# Minibinder variants against the methyltransferase RsmD

The target is 16S rRNA (guanine(966)-N(2))-methyltransferase RsmD from Bacillota.

Target sequence: MRVIAGEKRGKKLMSFPGEKIRPTTDKVKGAIFNSLQSEVREAKVFVDLFAGTGAMGIEALSRGVETAYFFDLSGDSIQIIKKNLALTGYETRAKVFNLSAEKGLEWLYKNKVNCDIIFMDPPYAQGEETISFIETISEKEILSGNGKLVIESKKSVIMPIEKKNLMCYKSKKYGITTVSYYAGENYE

Starting binder sequence: KRDEDLSPAELAAAYRALLRRMAGVAKQFEDLPEGDGDGEAAADREMAYQFRKWAKYRRLAREQ

Predicted starting complex, target first:
Amino acid sequence: MRVIAGEKRGKKLMSFPGEKIRPTTDKVKGAIFNSLQSEVREAKVFVDLFAGTGAMGIEALSRGVETAYFFDLSGDSIQIIKKNLALTGYETRAKVFNLSAEKGLEWLYKNKVNCDIIFMDPPYAQGEETISFIETISEKEILSGNGKLVIESKKSVIMPIEKKNLMCYKSKKYGITTVSYYAGENYE
Amino acid sequence: KRDEDLSPAELAAAYRALLRRMAGVAKQFEDLPEGDGDGEAAADREMAYQFRKWAKYRRLAREQ
């Protein structure tokens, strides 16, 4: 697993023990950030709600986002995220939380964090759980005015075109996954 | 007829039609082959247009 572009392009990241890195995962990461080029250029805050190894948030930092927030319920994930932040030198531009995505959203709301890009790749997620996250993000206005919510799901999951005040403005298939992009009505 | 002049019933109907069009464009986008940059650009432009209409209709609905 590698940083694809930006300041730390080519930097190798640690994975979970025994996990094989697939070229498709790096390909999908690259494609997501290519679709978000202008958004990343302007973004101050990136959030990864199911952070795993931290690869997505670290990619955002490498591409110029000022601060990345990493949430994961797994203590093993938190250890790997911190190691990867140290390998890339991004510790001071990262905030790492051993919290569920739900608790992470509550924290962001209570602390008035204006999120420019929120990424979700929930493990084992079903459509109803994903819809609930879209509703929470919309109702609590966690996205900034030009913010984007990006959701990776299995292509078999039917993603809503609209939920509350968020609308899917782009959806793209990559092998067995779909990436859906949402924005609010204040998008300029 | 301008969007601002739609009755509440007309606006609701226009909104439902818009959602159907957006779902259709999103599906076409999902079905594009990898590396079809021209098709992706065309779908992006169409979706951006429909997105602006979506935002406008929601604002108008609040104002009624």
């Amino acid at each position: 697993m590698r940083v694809i572009a930006g300041e730390k392009r080519g930097k190798k990241l640690m994975s979970f023990p025994g996990e094989k890195i697939r070229p498709t995962t790096d390909k999908v990461k690259g494609a997501i950030f290519n679709s978000l080029q202008s958004e990343v250029r302007e973004a101050k805050v990136f959030v990864d709600l199911f952070a795993g190894t931290g690869a997505m948030g670290i990619e955002a930092l490498s591409r110029g986002v000022e601060t990345a927030y990493f949430f994961d319920l797994s203590g093993d994930s938190i250890q790997i995220i911190k190691k990867n932040l140290a390998l890339t030198g991004y510790e001071t531009r990262a905030k790492v939380f051993n919290l569920s995505a739900e608790k992470g959203l509550e924290w962001l709301y209570k602390n008035k964090v204006n999120c420019d890009i929120i990424f979700m790749d929930p493990p084992y997620a079903q459509g109803e759980e994903t819809i609930s996250f879209i509703e929470t993000i919309s109702e609590k206005e966690i996205l900034s005015g030009n913010g984007k919510l990006v959701i990776e799901s299995k292509k078999s999951v039917i993603m809503p075109i609209e939920k509350k005040n968020l609308m899917c403005y782009k959806s793209k298939k990559y092998g067995i996954t779909t990436v859906s992009y949402y924005a609010g009505e204040n998008y300029e | 007829k301008r969007d601002e002049d739609l009755s509440p019933a007309e606006l609701a109907a226009a909104y439902r039609a818009l959602l159907r069009r957006m779902a259709g464009v999103a599906k076409q986008f999902e079905d594009l082959p990898e590396g079809d940059g021209d098709g992706e650009a065309a779908a992006d432009r169409e979706m951006a247009y429909q997105f602006r209409k979506w935002a406008k209709y929601r604002r108008l609905a609040r104002e009624q």

All structures and binding outcomes here are computed predictions, and none has been measured in an experiment.

## Trial 1: D44E

The binder mutation D44E improves predicted binding. In the binder's second helix, D44 forms a salt bridge with target K170, and E44 keeps it. The extra methylene may let the carboxylate reach the lysine more comfortably, though the contacts show no difference. This variant becomes the incumbent, the best design so far and the basis for the next comparison.

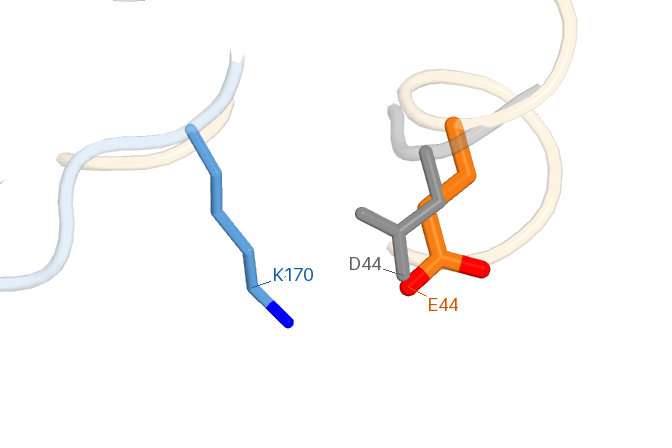
D44E beside target K170, with the old side chain in gray, the new one in orange and the target in blue. Dashes in these pictures mark polar contacts in a single prediction; the discussion ignores those that don't recur across predictions.

## Trial 2: F29M

With F29M, computed binding goes up sharply, and the mutation is carried forward. Both side chains lie against target K170 from the first helix, while elsewhere binder R58 stops packing against target E185. Neither observation explains so large a gain. Possibly the flexible methionine follows the lysine's hydrocarbon stem better than a rigid ring does.

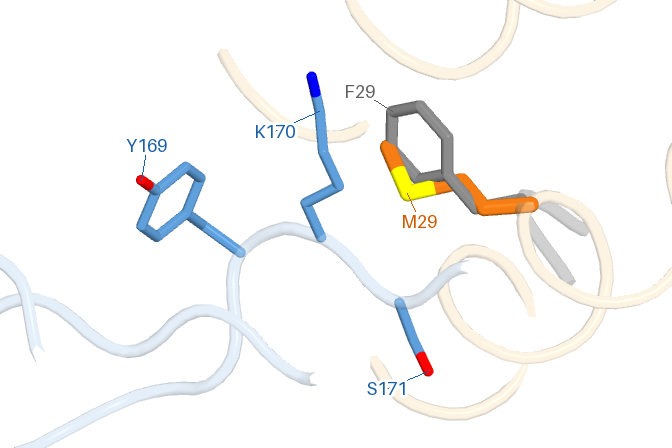
F29M with target Y169, K170 and S171.

## Trial 3: A26V+F51D

A26V+F51D is a far poorer predicted binder, so the incumbent stays. In the first helix, A26 only grazes target I161 and S171. In the second, F51 covers target M167, Y169, A183, G184 and Y187. The variant cannot be placed reliably, leaving its contacts unknown. Burying a carboxylate against that largely nonpolar patch would probably be costly, but the two mutations are not tested separately.

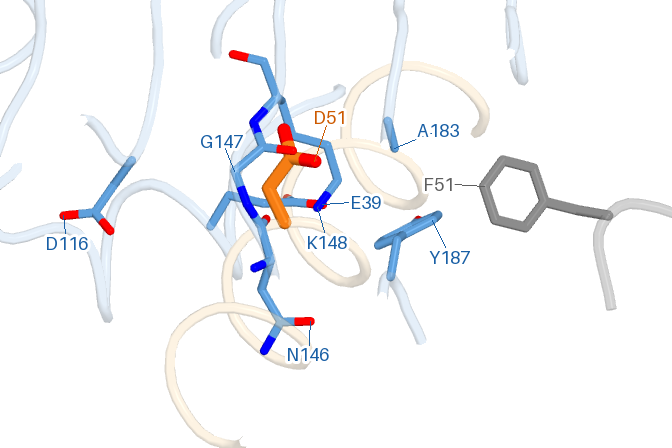
F51D, with the variant superimposed on the incumbent's pose, among target residues including K148, A183 and Y187.

## Trial 4: M29I

M29I greatly reduces predicted binding and is dropped. Isoleucine still touches target K170. Next door, binder E30 trades a hydrogen bond to target S171 for a salt bridge with target K173, and binder M22 loses contact with target I161. Isoleucine branches close to the backbone, which may shift how the first helix rests on the target strand.

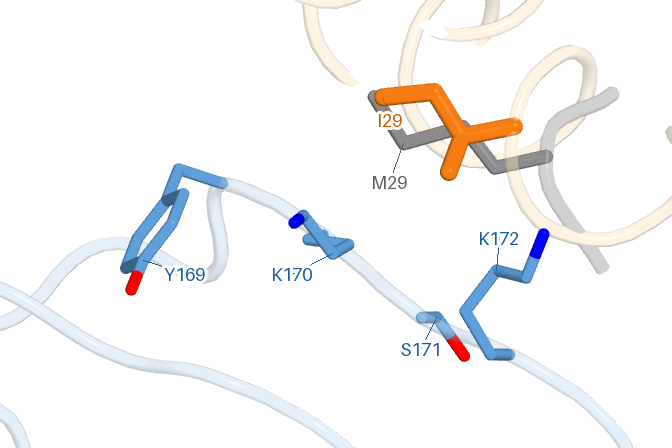
M29I alongside target Y169, K170, S171 and K172.

## Trial 5: E30L+M47V

Computed binding falls steeply with E30L+M47V, and neither mutation is kept. In the incumbent, E30 hydrogen-bonds with target S171, including a link between their backbones, and rests against target S171 and T178. M47, in the second helix, lies on target Y169. No dependable bound arrangement emerges for the variant. Leucine's side chain cannot hydrogen-bond and valine has less reach than methionine, so either or both could be responsible.

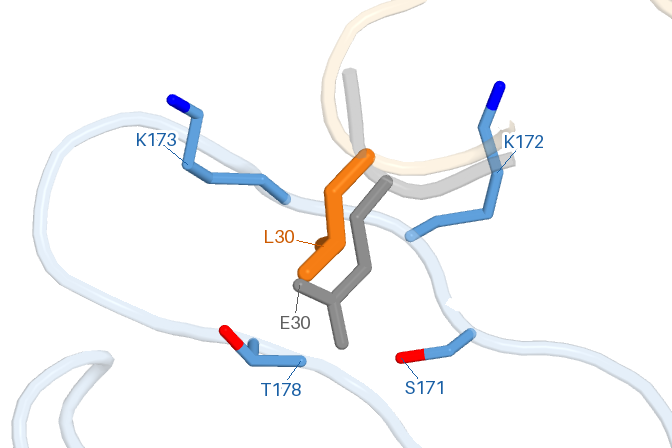
E30L, with the variant overlaid on the incumbent's pose, near target S171, K172, K173 and T178.

## Trial 6: M29V+F51M

M29V+F51M is predicted to bind more weakly than the incumbent, which remains in place. Binder position 29 exchanges packing against target K170 for a backbone hydrogen bond to target K172. M51 retains the phenylalanine's partners except target G184. As with M29I, binder E30 pairs with target K173 and binder M22 leaves target I161. This suggests a shared response to branching at position 29, although the loss cannot be assigned to either mutation alone.

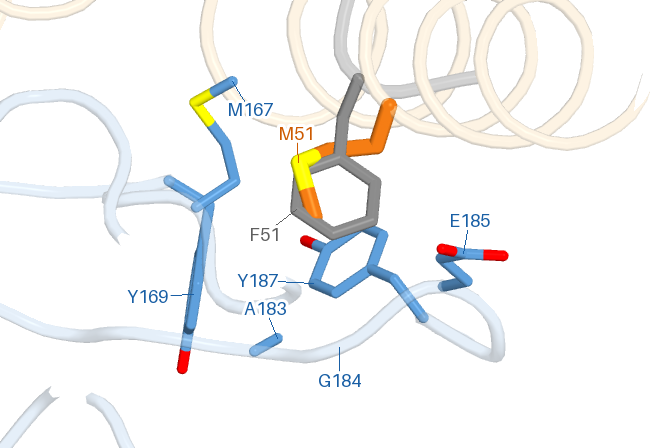
F51M with target M167, Y169, A183, G184 and Y187.

## Trial 7: W54T

The modelled interface deteriorates severely with W54T, which is discarded. From the second helix, W54 hydrogen-bonds to target E162 and spreads across target N165, L166, M167, G184 and E185. Threonine reaches only M167. Binder Y15 also loses its packing against target E162, while binder L19 picks up target I161. A small side chain apparently cannot replace an indole that offers both a broad face and a hydrogen-bond donor.

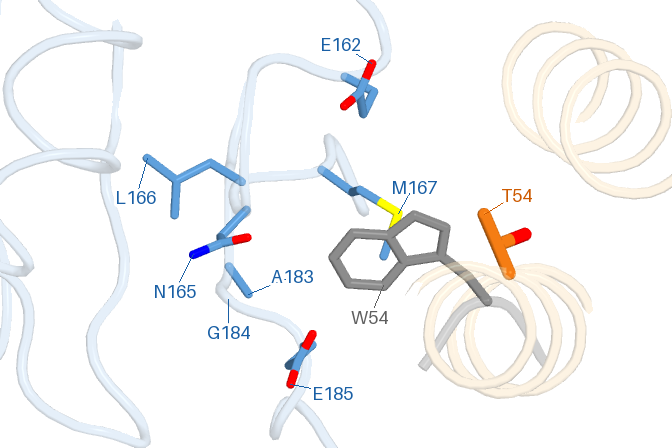
W54T amid target E162, N165, L166, M167, G184 and E185.

## Trial 8: A55H

A55H makes a much poorer predicted binder, so alanine stays. A55, in the second helix, sits against target E185. Histidine keeps that contact and adds a hydrogen bond to the same residue's backbone, so the contacts do not account for the loss. Fitting a larger, polar ring beside this loop may cost more than the bond returns.

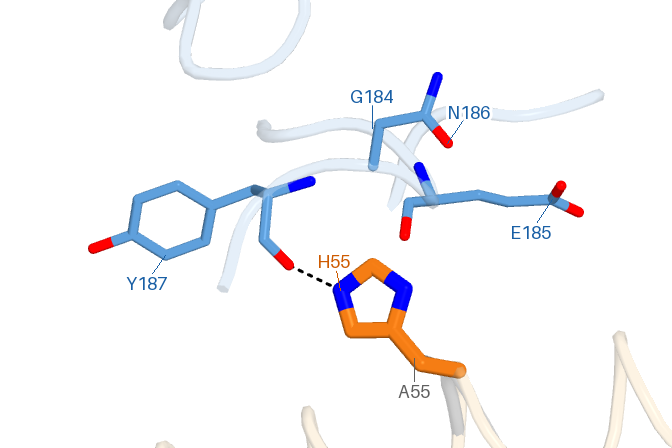
A55H next to target G184, E185, N186 and Y187.

## Trial 9: M29W

Under M29W, predicted binding is strongly reduced, and the incumbent is retained. Tryptophan touches target K172 as well as K170, and binder E40 gains packing against K172, but binder E44 loses its salt bridge to K170. The bulky ring may disturb how these lysines meet their acidic partners. Together with the phenylalanine and isoleucine results, this suggests that the site prefers a slender, flexible chain.

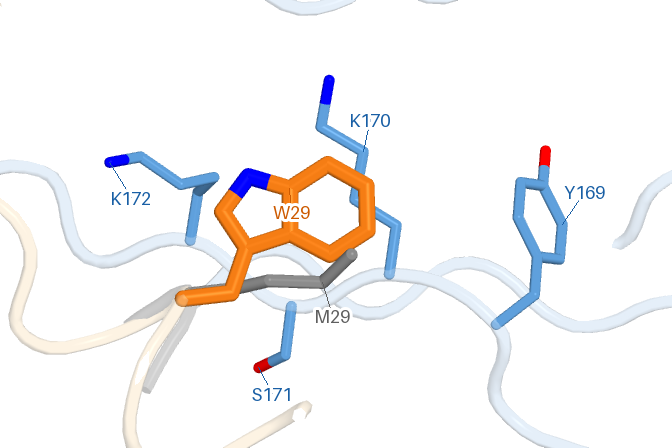
M29W with target Y169, K170, S171 and K172.

## Trial 10: R58L

R58L is predicted to bind far more weakly and is not carried forward. Late in the second helix, R58 forms salt bridges with target E162 and E185 and leans on target N165. The leucine variant has no reliably predicted position on the target. The likely cause is removal of a positive charge that links two acidic loop residues.

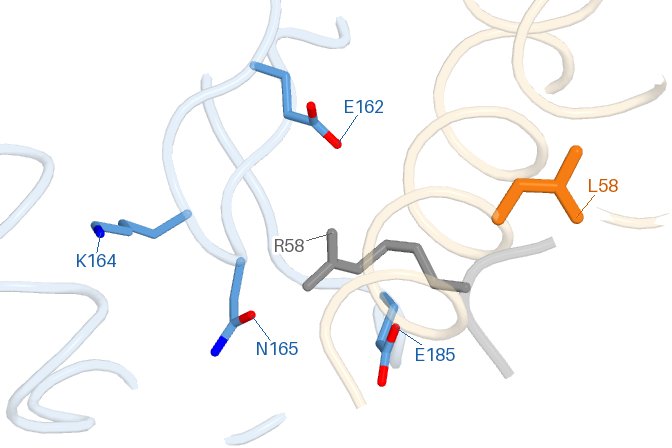
R58L, with the variant placed in the incumbent's pose, beside target E162, K164, N165 and E185.

## Trial 11: Q28A

Q28A leaves predicted binding essentially unchanged, and the incumbent keeps its glutamine. Neither residue makes a lasting target contact from this first-helix position, which plausibly explains the tolerance. Binder R58 gains packing against target E185, with no evident benefit.

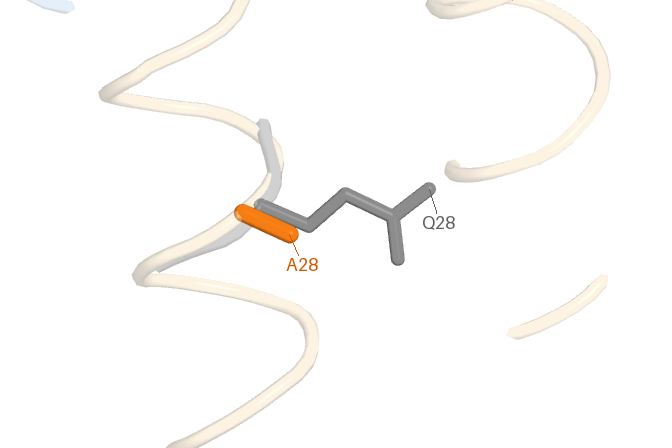
Q28A, with no target residue near enough to be drawn.

## Trial 12: A26I+E44D

A26I+E44D is predicted to bind more tightly and becomes the incumbent. Where A26 merely brushes target I161 and S171, I26 lies along the target strand at C168, Y169, K170 and S171. Binder position 44 returns to aspartate and keeps its salt bridge with K170. Meanwhile binder L19 loses contact with target E162, and binder M22 and A23 with target I161.

Filling the space over the strand is a plausible source of the gain, especially as glutamate outperforms aspartate in trial 1. That comparison has a different background, however, and A26I is not tested alone, so the credit belongs to the pair.

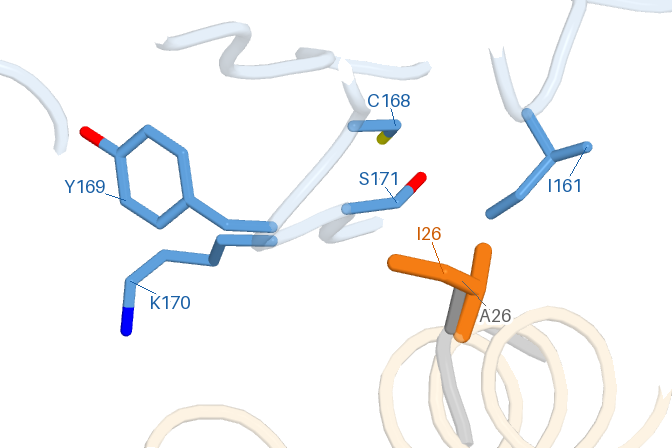
A26I with target I161, C168, Y169, K170 and S171.

## Trial 13: M22Y

M22Y sends computed binding sharply down and is set aside. In the first helix, M22 rests on target M167. Tyrosine keeps that contact, adds target I161 and C168, and hydrogen-bonds to the C168 backbone. Binder L19 regains target E162, but binder I26 loses target Y169. The ring may disturb packing a helical turn away, though the contacts offer no clear reason for so large a drop.

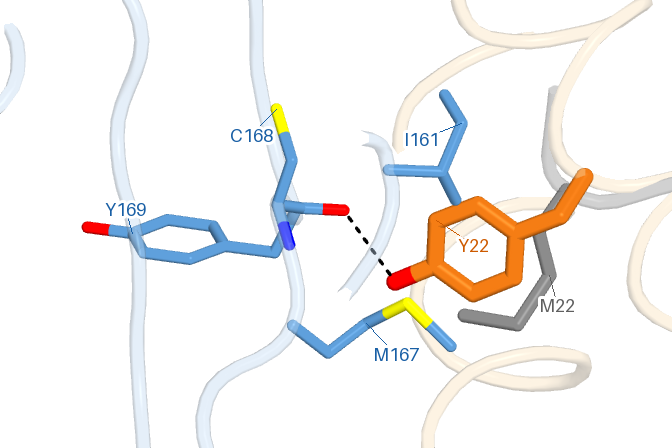
M22Y near target I161, M167, C168 and Y169.

## Trial 14: R21E+A43L

With R21E+A43L, computed binding stays about level, and the incumbent stands. Binder positions 21, in the first helix, and 43, in the second, have no persistent target partner before or after mutation. That is probably why a reversed charge and added bulk matter so little. Binder L19 again touches target E162.

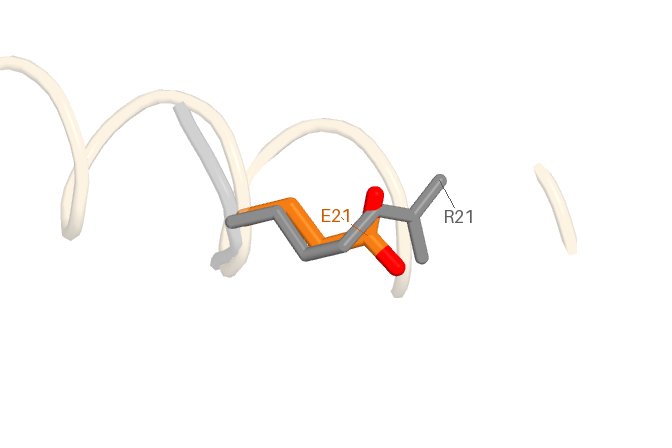
R21E, with no target residue within drawing range.

## Trial 15: F51H

Predicted binding is about the same with F51H, so phenylalanine is retained. Histidine still contacts target M167, A183 and Y187, gives up target Y169, and replaces packing against target G184 with a hydrogen bond to its backbone. Target E162 loses its salt bridge with binder R58 and gains contact with binder L19. A flat ring seems to preserve much of the fit, and the new bond may offset the losses.

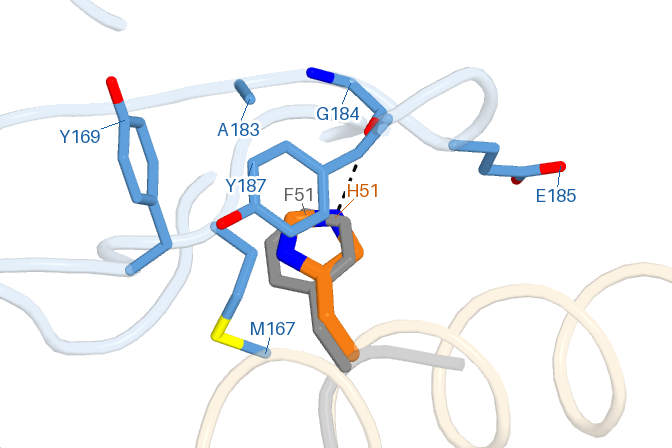
F51H among target M167, Y169, A183, G184 and Y187.

## Trial 16: M47V+R58F

M47V+R58F reduces predicted binding drastically, and both mutations are rejected. In the incumbent, M47 touches target Y169, while R58 bridges target E162 and E185. The variant yields no trustworthy complex from which to read new contacts. Losing the arginine could suffice, as R58L suggests, but the effect of M47V alone remains unknown.

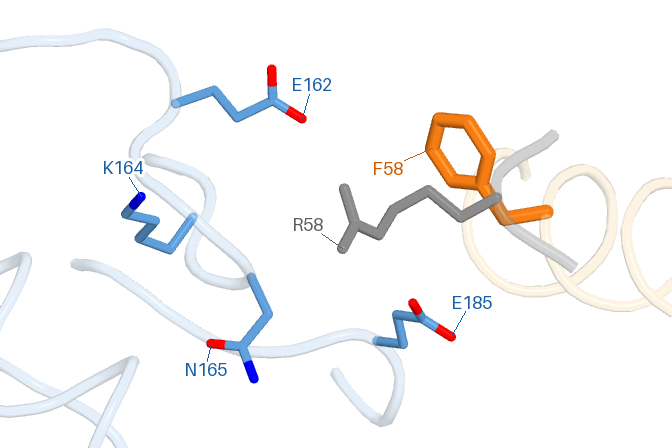
R58F, with the variant aligned to the incumbent's pose, near target E162, K164, N165 and E185.

## The final design: A26I+F29M

The best design overall comes from trial 12 and is predicted to bind far more tightly than the start, with a confidently modelled interface. Because position 44 reverts to aspartate, its net mutations are A26I+F29M.

Final binder sequence: KRDEDLSPAELAAAYRALLRRMAGVIKQMEDLPEGDGDGEAAADREMAYQFRKWAKYRRLAREQ

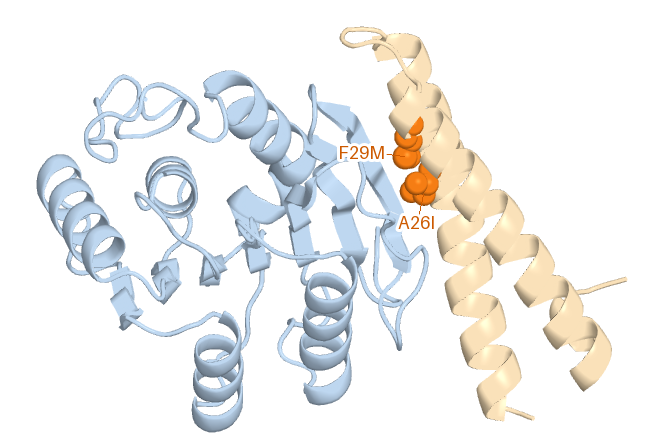
The final complex, with the target in pale blue, the binder in pale orange and the side chains changed by A26I+F29M as orange spheres.

## What the target wants from a binder

Along the target strand from M167 to K173, the predictions favor nonpolar side chains of particular shapes: methionine at binder positions 22 and 29 and, less certainly, isoleucine at 26. Acidic binder residues accompany them, with E30 hydrogen-bonding to target S171, E40 pairing with target K172, and aspartate or glutamate at 44 pairing with target K170.

Toward the target's loops, the favored binder has a ring at 51, either phenylalanine or histidine, followed by tryptophan at 54, a small alanine at 55 and arginine at 58 between target E162 and E185. Binder Y15, M47 and R62 meet target E162, Y169 and E185 respectively, though their individual contributions are untested.

The predictions argue against isoleucine or large rings at binder position 29, tyrosine at 22, histidine at 55, shrinking W54 and removing the charge at 58. Binder positions 21, 28 and 43 tolerate the mutations tried. Added contacts are an unreliable guide, since M22Y and A55H each gain a hydrogen bond yet are much poorer predicted binders.